Interviewer: The starting design is a nanobody against a bacterial cold-shock protein.

Target: MPTGTVKWFDHAKGYGFIHPDDGSADLFAHFSSIVETTDARPLARDDHVQYEVGPGKKGPQANTISVIG

Nanobody: QVQLVESGGGLVQAGGSLRLSCAASGRTSSIIAMGWFRQAPGKERDIVAAINIEYSFAYYADSVKGRFTISRDNAKNTVYLQMNSLKPEDTAVYYCNAVLRESNGFFEPVSWGQGTQVTVSS

Predicted complex (target, then binder):
């Protein structure tokens, strides 16, 4: 199960990026891929997340994003 | 291929309630999430609430949590935003957005529309 840390999330645009724990390239994270957060809050910088890697138009992106911790 | 129509805005006194609707039409079976955003004069657009349809998960901006509720009518591909305890700070144009999963696995956001004006007077 891939895990990582939210690098930033732009609430105006509804997307951001995750820095994978394994040190691979940052992954695009769209609001539509968020399936669980702490206290039903939007994804935020420094949230520790679990996700699946899926196809994206510019390479892999994060899907099925859950805040863990 | 998907059109979104926002409705339900208007003028309401502080402390009042409004219910916004976002009706999706077209290729709606591919919709995986919907969200409400708002833009007040002189400010950037900001997320208000979103719902992931597959997982039935809803989340909210801190500024509206406990006052606003997002819900969905599965049969009609319509999402609602019930807004209670409205404050003048909630005055904004409210936009709906949706995201489609294409057959190739890509996500395709729907273009922003005209929105619906909500004005909360003190």
């Amino acid at each position: 199960m891939p895990t990582g840390t939210v690098k930033w999330f732009d609430h105006a645009k509804g997307y951001g990026f995750i820095h994978p724990d394994d040190g691979s390239a940052d992954l695009f994270a769209h609001f539509s891929s968020i399936v669980e957060t702490t206290d039903a809050r939007p994804l935020a910088r420094d949230d520790h997340v679990q996700y699946e890697v899926g196809p994206g138009k510019k390479g892999p992106q994060a899907n099925t994003i859950s805040v863990i911790g | 291929q998907v059109q979104l129509v926002e409705s339900g805005g208007g003028l309401v006194q502080a402390g009042g309630s409004l219910r916004l609707s976002c009706a999706a039409s077209g290729r709606t079976s591919s919709i995986i999430a919907m969200g409400w955003f708002r833009q007040a004069p002189g400010k950037e657009r900001d997320i208000v609430a979103a719902i992931n349809i597959e997982y039935s998960f809803a989340y909210y901006a801190d500024s509206v949590k406990g006052r606003f509720t997002i819900s969905r009518d599965n049969a009609k591909n319509t999402v609602y935003l019930q807004m209670n305890s409205l404050k003048p700070e909630d005055t904004a144009v409210y936009y709906c957005n949706a995201v489609l999963r294409e057959s190739n696995g890509f996500f395709e956001p729907v273009s922003w529309g005209q929105g619906t004006q909500v004005t909360v007077s003190s």

How does it sit?

Designer: Numbering each chain sequentially, the binder's Phe37, Ile47 and Ala50 gather around target Phe31. Its CDR2 aromatics, Tyr55, Phe57 and Tyr59, cover the target's stretch from Ile34 to Pro42, while CDR3 reaches target Pro55, Lys57 and Asn63. Every structure and every verdict on binding here comes from computation, not measurement.

Interviewer: Binder Ala58 only grazes target Ala40. I'm tempted to drop A58V from the panel. Would I miss a better predicted binder?

Designer: No, drop it; predicted binding declines. The mutant has no reliable pose. So faint a contact explains little, though a branched side chain may disturb the neighbouring aromatics.

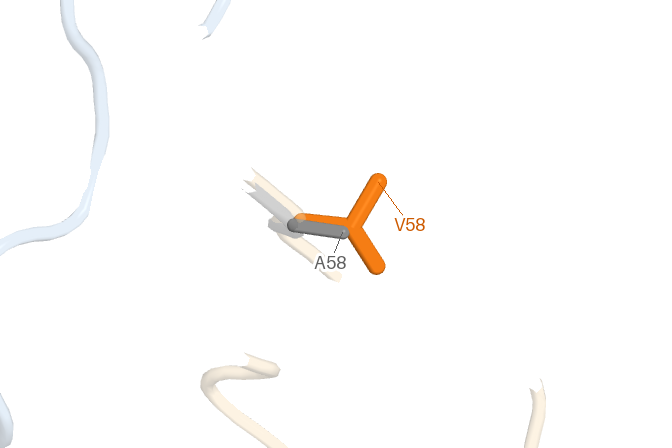
A58V, with no target residue near enough to draw; close-ups show old side chains gray, new ones orange and target residues blue. Each close-up shows one of several predicted models, with close polar atoms joined by dashes; a bond that most other predictions lack is treated as absent in the text.

Interviewer: Binder Ala50 touches target Phe31, and Gly105 brushes Pro55. Tyr59 hydrogen-bonds to the target's Phe31 backbone and lies against Ile34, Ala40, Arg41 and Pro42. Is A50T+Y59Q+G105R predicted to bind more tightly?

Designer: No; predicted binding is weaker, and its placement is uncertain. Losing the ring at 59 may cost packing, but the three replacements can't be separated.

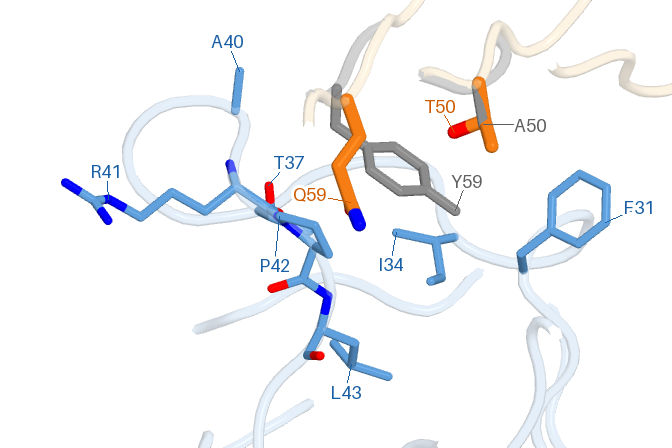
Y59Q and A50T laid onto the earlier pose, near target Phe31, Ile34 and Pro42.

Interviewer: Take that same Tyr59, with its hydrogen bond. True or false: Y59F weakens predicted binding.

Designer: False, it is predicted to bind more strongly, and becomes the running best. The hydrogen bond goes, but Phe59 nestles against target Phe31 and keeps the other contacts, while binder Phe57 gains target Ile34. This largely nonpolar site apparently values the ring above the hydroxyl.

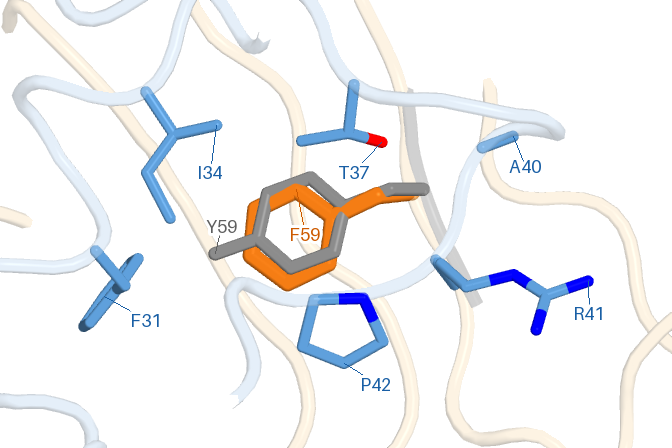
Y59F among target Phe31, Ile34, Ala40, Arg41 and Pro42.

Interviewer: Binder Phe57 now lies along target Ile34, Val35, Glu36 and Thr37. Does F57W raise, lower or preserve predicted binding?

Designer: It lowers it sharply, leaving no trustworthy pose. The double ring probably doesn't fit where phenylalanine does.

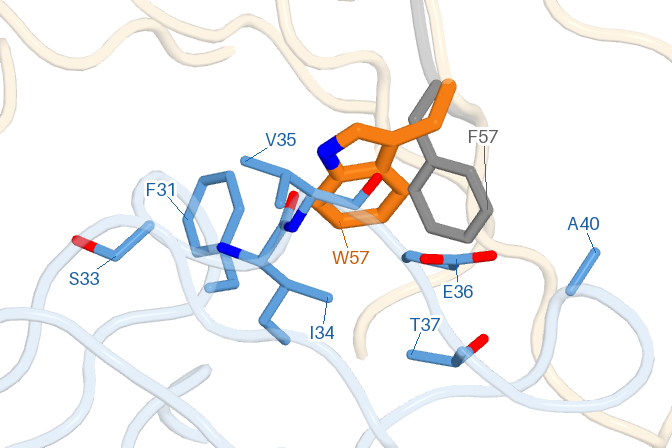
F57W laid onto the earlier pose, beside target Ile34 through Thr37.

Interviewer: Binder Ile32 touches target Ser32, Asn104 has no steady partner, and Phe106 rests on target Pro55 and Gly56. Is I32W+N104K+F106A expected to bind worse than the running best?

Designer: Yes, the prediction is worse. Trp32 adds a hydrogen bond to the target's Ser32 backbone, but Lys104 and Ala106 only skim Pro55, and binder Val99 loses target Phe31. The lost packing may outweigh the new bond.

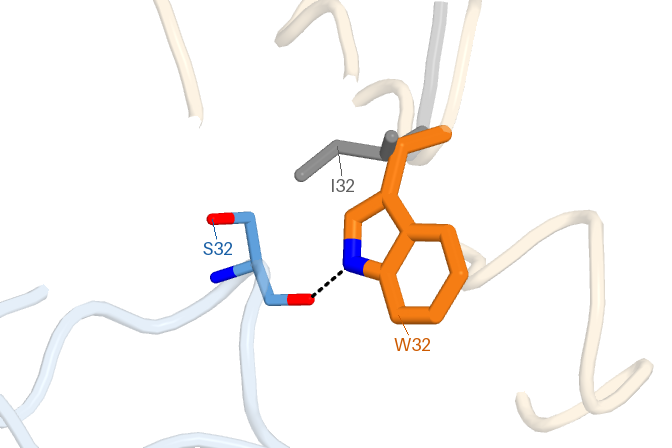
I32W next to target Ser32.

Interviewer: Binder Phe107 meets target Gln61 and Asn63, while Phe59 and Phe106 sit as before. Would skipping F59T+F106I+F107M mean missing a better binder?

Designer: No, skip it; predicted binding falls steeply. Thr59 holds only target Ala40 and Arg41, Ile106 keeps Pro55, and Met107 makes just glancing contacts. All three lose packing, and I suspect the shrunken side chain at 59 most.

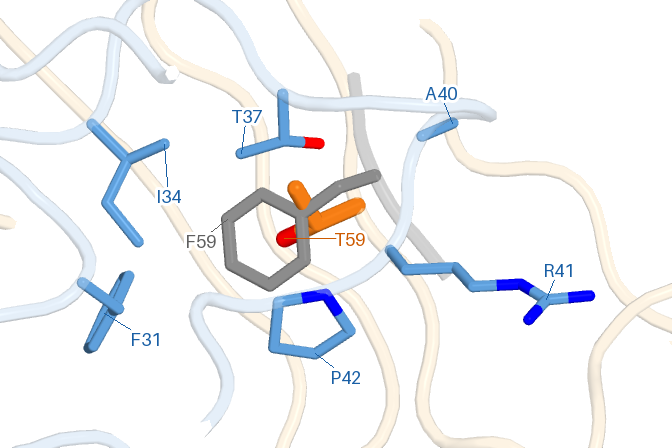
F59T near target Phe31, Ile34, Ala40, Arg41 and Pro42.

Interviewer: Back to binder Ala58, at the fringe of target Ala40. Does A58S bind more tightly in the model?

Designer: No, predicted binding is essentially unchanged, so alanine stays. Serine grazes Ala40 in the same way. Set beside valine, that suggests this position needs to be small.

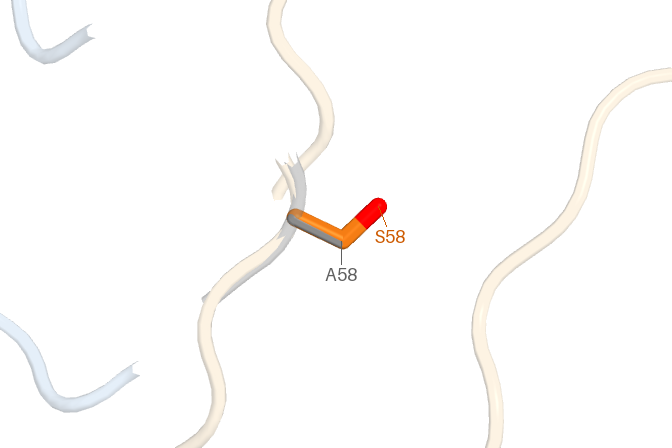
A58S, with no target residue close enough to draw.

Interviewer: Binder Tyr55 covers target Val35 and Thr64, Ile32 meets Ser32, and Phe57 follows Ile34 through Thr37. True or false: I32P+Y55V+F57L is a weaker predicted binder.

Designer: True, much weaker, with no dependable pose. Removing two rings plausibly strips away CDR2's contact surface, though proline could also distort CDR1.

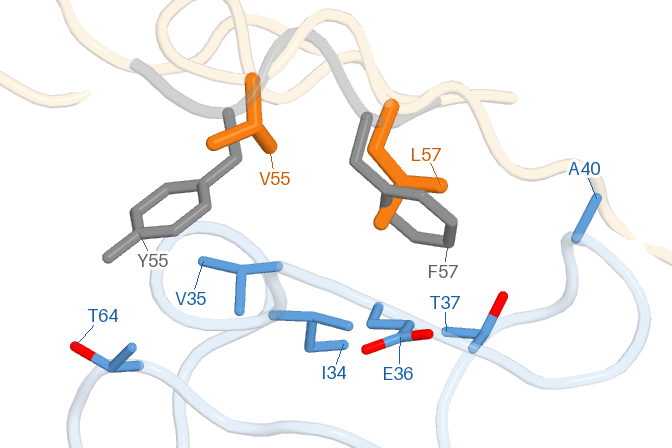
F57L and Y55V beside target Ile34 through Thr37 and Thr64.

Interviewer: In CDR3, Phe106 touches target Pro55 and Gly56, Phe107 touches Gln61 and Asn63, and Pro109 has no lasting contact. Does F106N+F107L+P109D raise, lower or preserve binding?

Designer: It raises predicted binding, and all three are carried forward. Asn106 leans on target Lys57 and hydrogen-bonds to its backbone. Leu107 meets target His30 and Gln61, while Asp109 has no steady partner. This fairly polar surface may suit smaller side chains and a hydrogen bond, but no one replacement can take the credit.

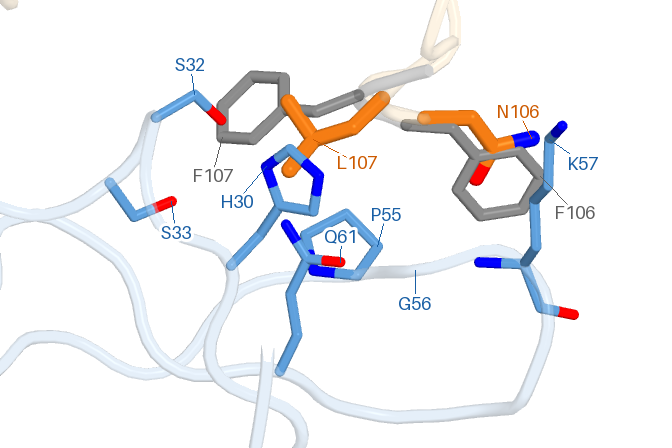
F107L and F106N near target His30, Pro55, Lys57 and Gln61.

Interviewer: Binder Ala33 touches target Ser32, Val99 touches His30, Phe31 and Ser32, and Asn104 skims Pro55. Is A33N+V99F+N104F a worse binder than the running best?

Designer: Yes, far worse by prediction, and it can't be placed with confidence. Positions 33 and 99 already sit against the target, so enlarging them probably causes crowding.

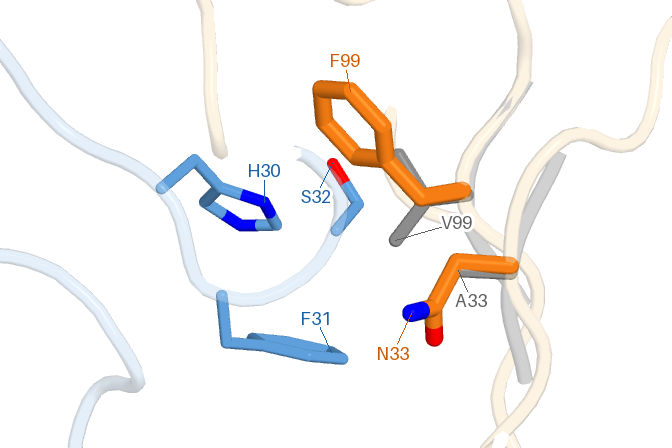
V99F and A33N facing target His30, Phe31 and Ser32.

Interviewer: Binder Phe57 and Phe59 share target Ile34, and Gly105 is just within reach of Pro55. If I set F57I+F59H+G105E aside, do I lose a better binder?

Designer: No; predicted binding drops heavily, and no convincing pose emerges. Isoleucine lacks the flat ring and histidine is more polar, either of which could spoil the shared packing. Glu105's part is unclear.

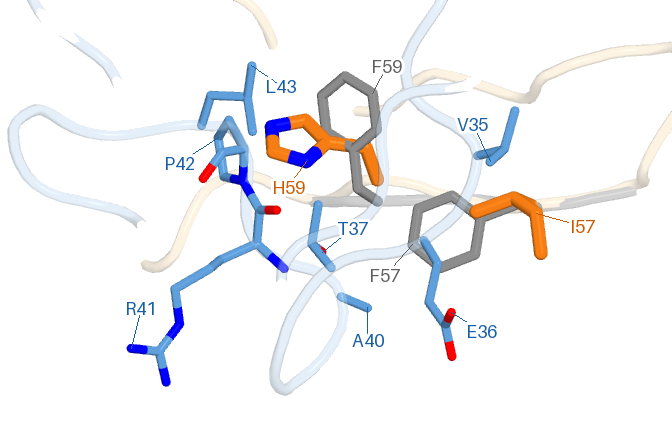
F59H and F57I laid onto the earlier pose, near target Val35, Thr37, Ala40 and Pro42.

Interviewer: Take those two phenylalanines again, plus binder Asn97, which brushes target Phe31. Is F57Y+F59L+N97R predicted to bind more tightly?

Designer: No; it is expected to be weaker. Tyr57 hydrogen-bonds to target Thr37, Arg97 rests against Phe31, and Asp109 gains a hydrogen bond to His30. But Tyr57 loses Ile34, and Leu59 keeps only Ile34 and Pro42. The polar gains seemingly don't repay that packing.

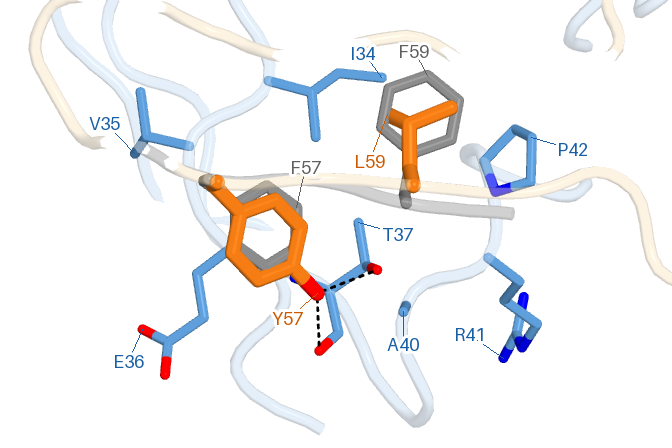
F57Y and F59L beside target Ile34, Thr37 and Pro42.

Interviewer: With binder Phe57 and Phe59 still on the Ile34 patch and Gly105 near target Pro55, true or false: F57L+F59P+G105P weakens predicted binding.

Designer: True, and greatly; the pose becomes unreliable. Both rings are gone, and the prolines may strain the binder's backbone too.

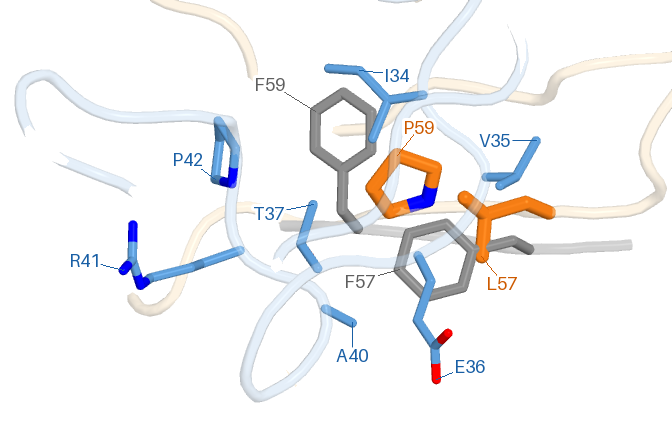
F59P and F57L near target Ile34, Val35, Ala40 and Pro42.

Interviewer: Binder Phe59 spans target Phe31, Ile34, Ala40, Arg41 and Pro42. Does F59V alone raise, lower or preserve binding?

Designer: It lowers predicted binding by a wide margin. Valine keeps Ala40, Arg41 and Pro42 but loses Phe31 and Ile34. Being hydrophobic seems insufficient: the side chain must also reach those two.

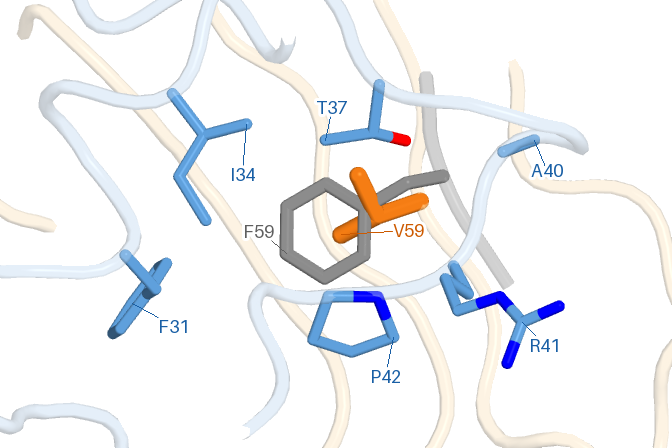
F59V with target Phe31, Ile34, Ala40, Arg41 and Pro42.

Interviewer: Binder Leu107 lies against target His30 and Gln61. Is the design expected to bind worse after L107A?

Designer: Yes, the prediction is worse. Alanine loses both contacts and merely grazes target Lys57, so leucine's bulk probably fills useful space.

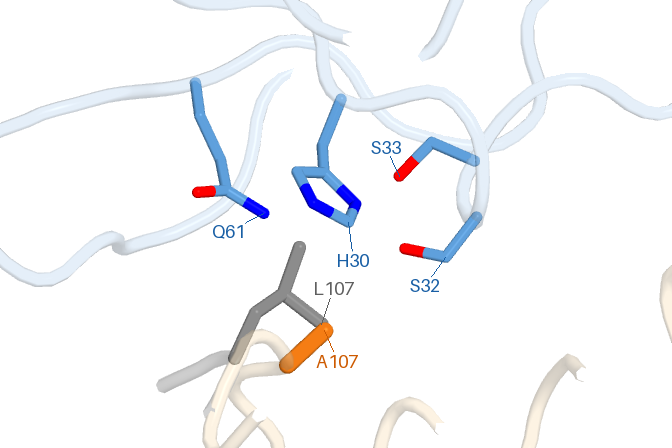
L107A near target His30 and Gln61.

Interviewer: Binder Ile32 touches target Ser32, Tyr55 covers Val35 and Thr64, and Val110 has no steady contact. I'm tempted to drop I32V+Y55F+V110E. Would I miss a better binder?

Designer: Yes, keep it; it is predicted to bind better and becomes the running best. Phe55 retains both contacts, Val32 only brushes Ser32, and Glu110 finds no steady partner. Binder Asp109 now touches and hydrogen-bonds to target His30, while Leu107 lets go of Gln61. That bond may help, but the contacts don't show which replacement is responsible.

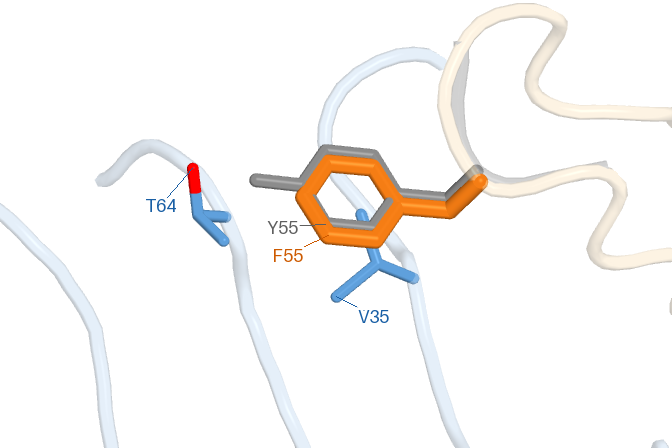
Y55F against target Val35 and Thr64.

Interviewer: Binder Phe55 sits on target Val35 and Thr64, Val99 on His30 through Ser32, and Leu107 on His30. Does F55W+V99I+L107H bind more tightly in the model?

Designer: No; predicted binding is far weaker. Trp55 and Ile99 keep the same partners, but His107 makes only light contacts. Asn106 loses its bond to target Lys57, and Asp109 loses His30 altogether. CDR3 seems to be nudged out of place.

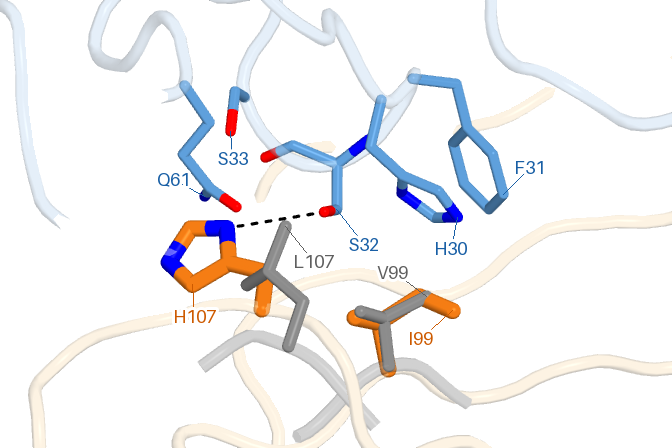
V99I and L107H around target His30, Phe31, Ser32 and Gln61.

Interviewer: Phe55 sits as before, binder Asn97 grazes target Phe31, and Asn104 grazes Pro55. True or false: F55D+N97M+N104Y is a weaker predicted binder.

Designer: True, markedly so, despite new contacts. Met97 meets target Phe31, and Tyr104 touches Asn63 while its backbone bonds to Gln61. Leu107 reaches target Tyr15, Asp109 trades His30 for a salt bridge with Lys57, and Glu110 bonds to His30. However, Asn106 loses its hydrogen bond and Asp55 scarcely reaches Val35. A charge probably substitutes poorly for a ring against that valine.

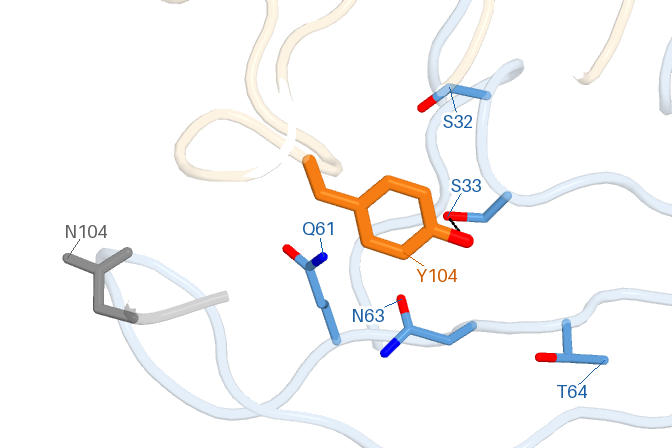
N104Y near target Gln61 and Asn63, with the old binder laid onto the new pose.

Interviewer: Which design comes out best overall?

Designer: The one carrying I32V+Y55F+Y59F+F106N+F107L+P109D+V110E. It is predicted to bind far better than the start, with a confidently modelled interface.

Final design: QVQLVESGGGLVQAGGSLRLSCAASGRTSSIVAMGWFRQAPGKERDIVAAINIEFSFAFYADSVKGRFTISRDNAKNTVYLQMNSLKPEDTAVYYCNAVLRESNGNLEDESWGQGTQVTVSS

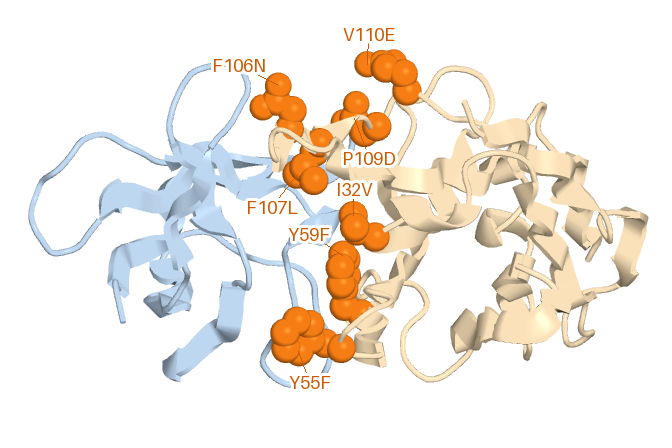
The whole final complex, target pale blue and binder pale orange, with side chains that differ from the start as orange spheres.

Interviewer: What does this target want from a binder?

Designer: The predictions favor three phenylalanines in CDR2. The evidence is clearest at 59, bridging target Phe31, Ile34 and Pro42. Phe57 follows Ile34 through Thr37, and Phe55 covers Val35 and Thr64, where tyrosine also fits. Binder Phe37, Ile47 and Ala50 surround target Phe31, and the starting hydrogen bonds from Ile47, Asn52, Tyr60 and Lys65 to the target's backbone persist.

In CDR3 they favor valine at 99 and leucine at 107 against target His30, with Asn106 bonding to the Lys57 backbone and Asp109 to His30, although those polar residues arrive only in combinations.

They disfavor smaller side chains at 59, tryptophan at 57, valine at 58 and alanine at 107. Less certainly, they argue against a charge at 55 and extra bulk at 33 or 99. New hydrogen bonds don't appear to compensate for lost packing in CDR2.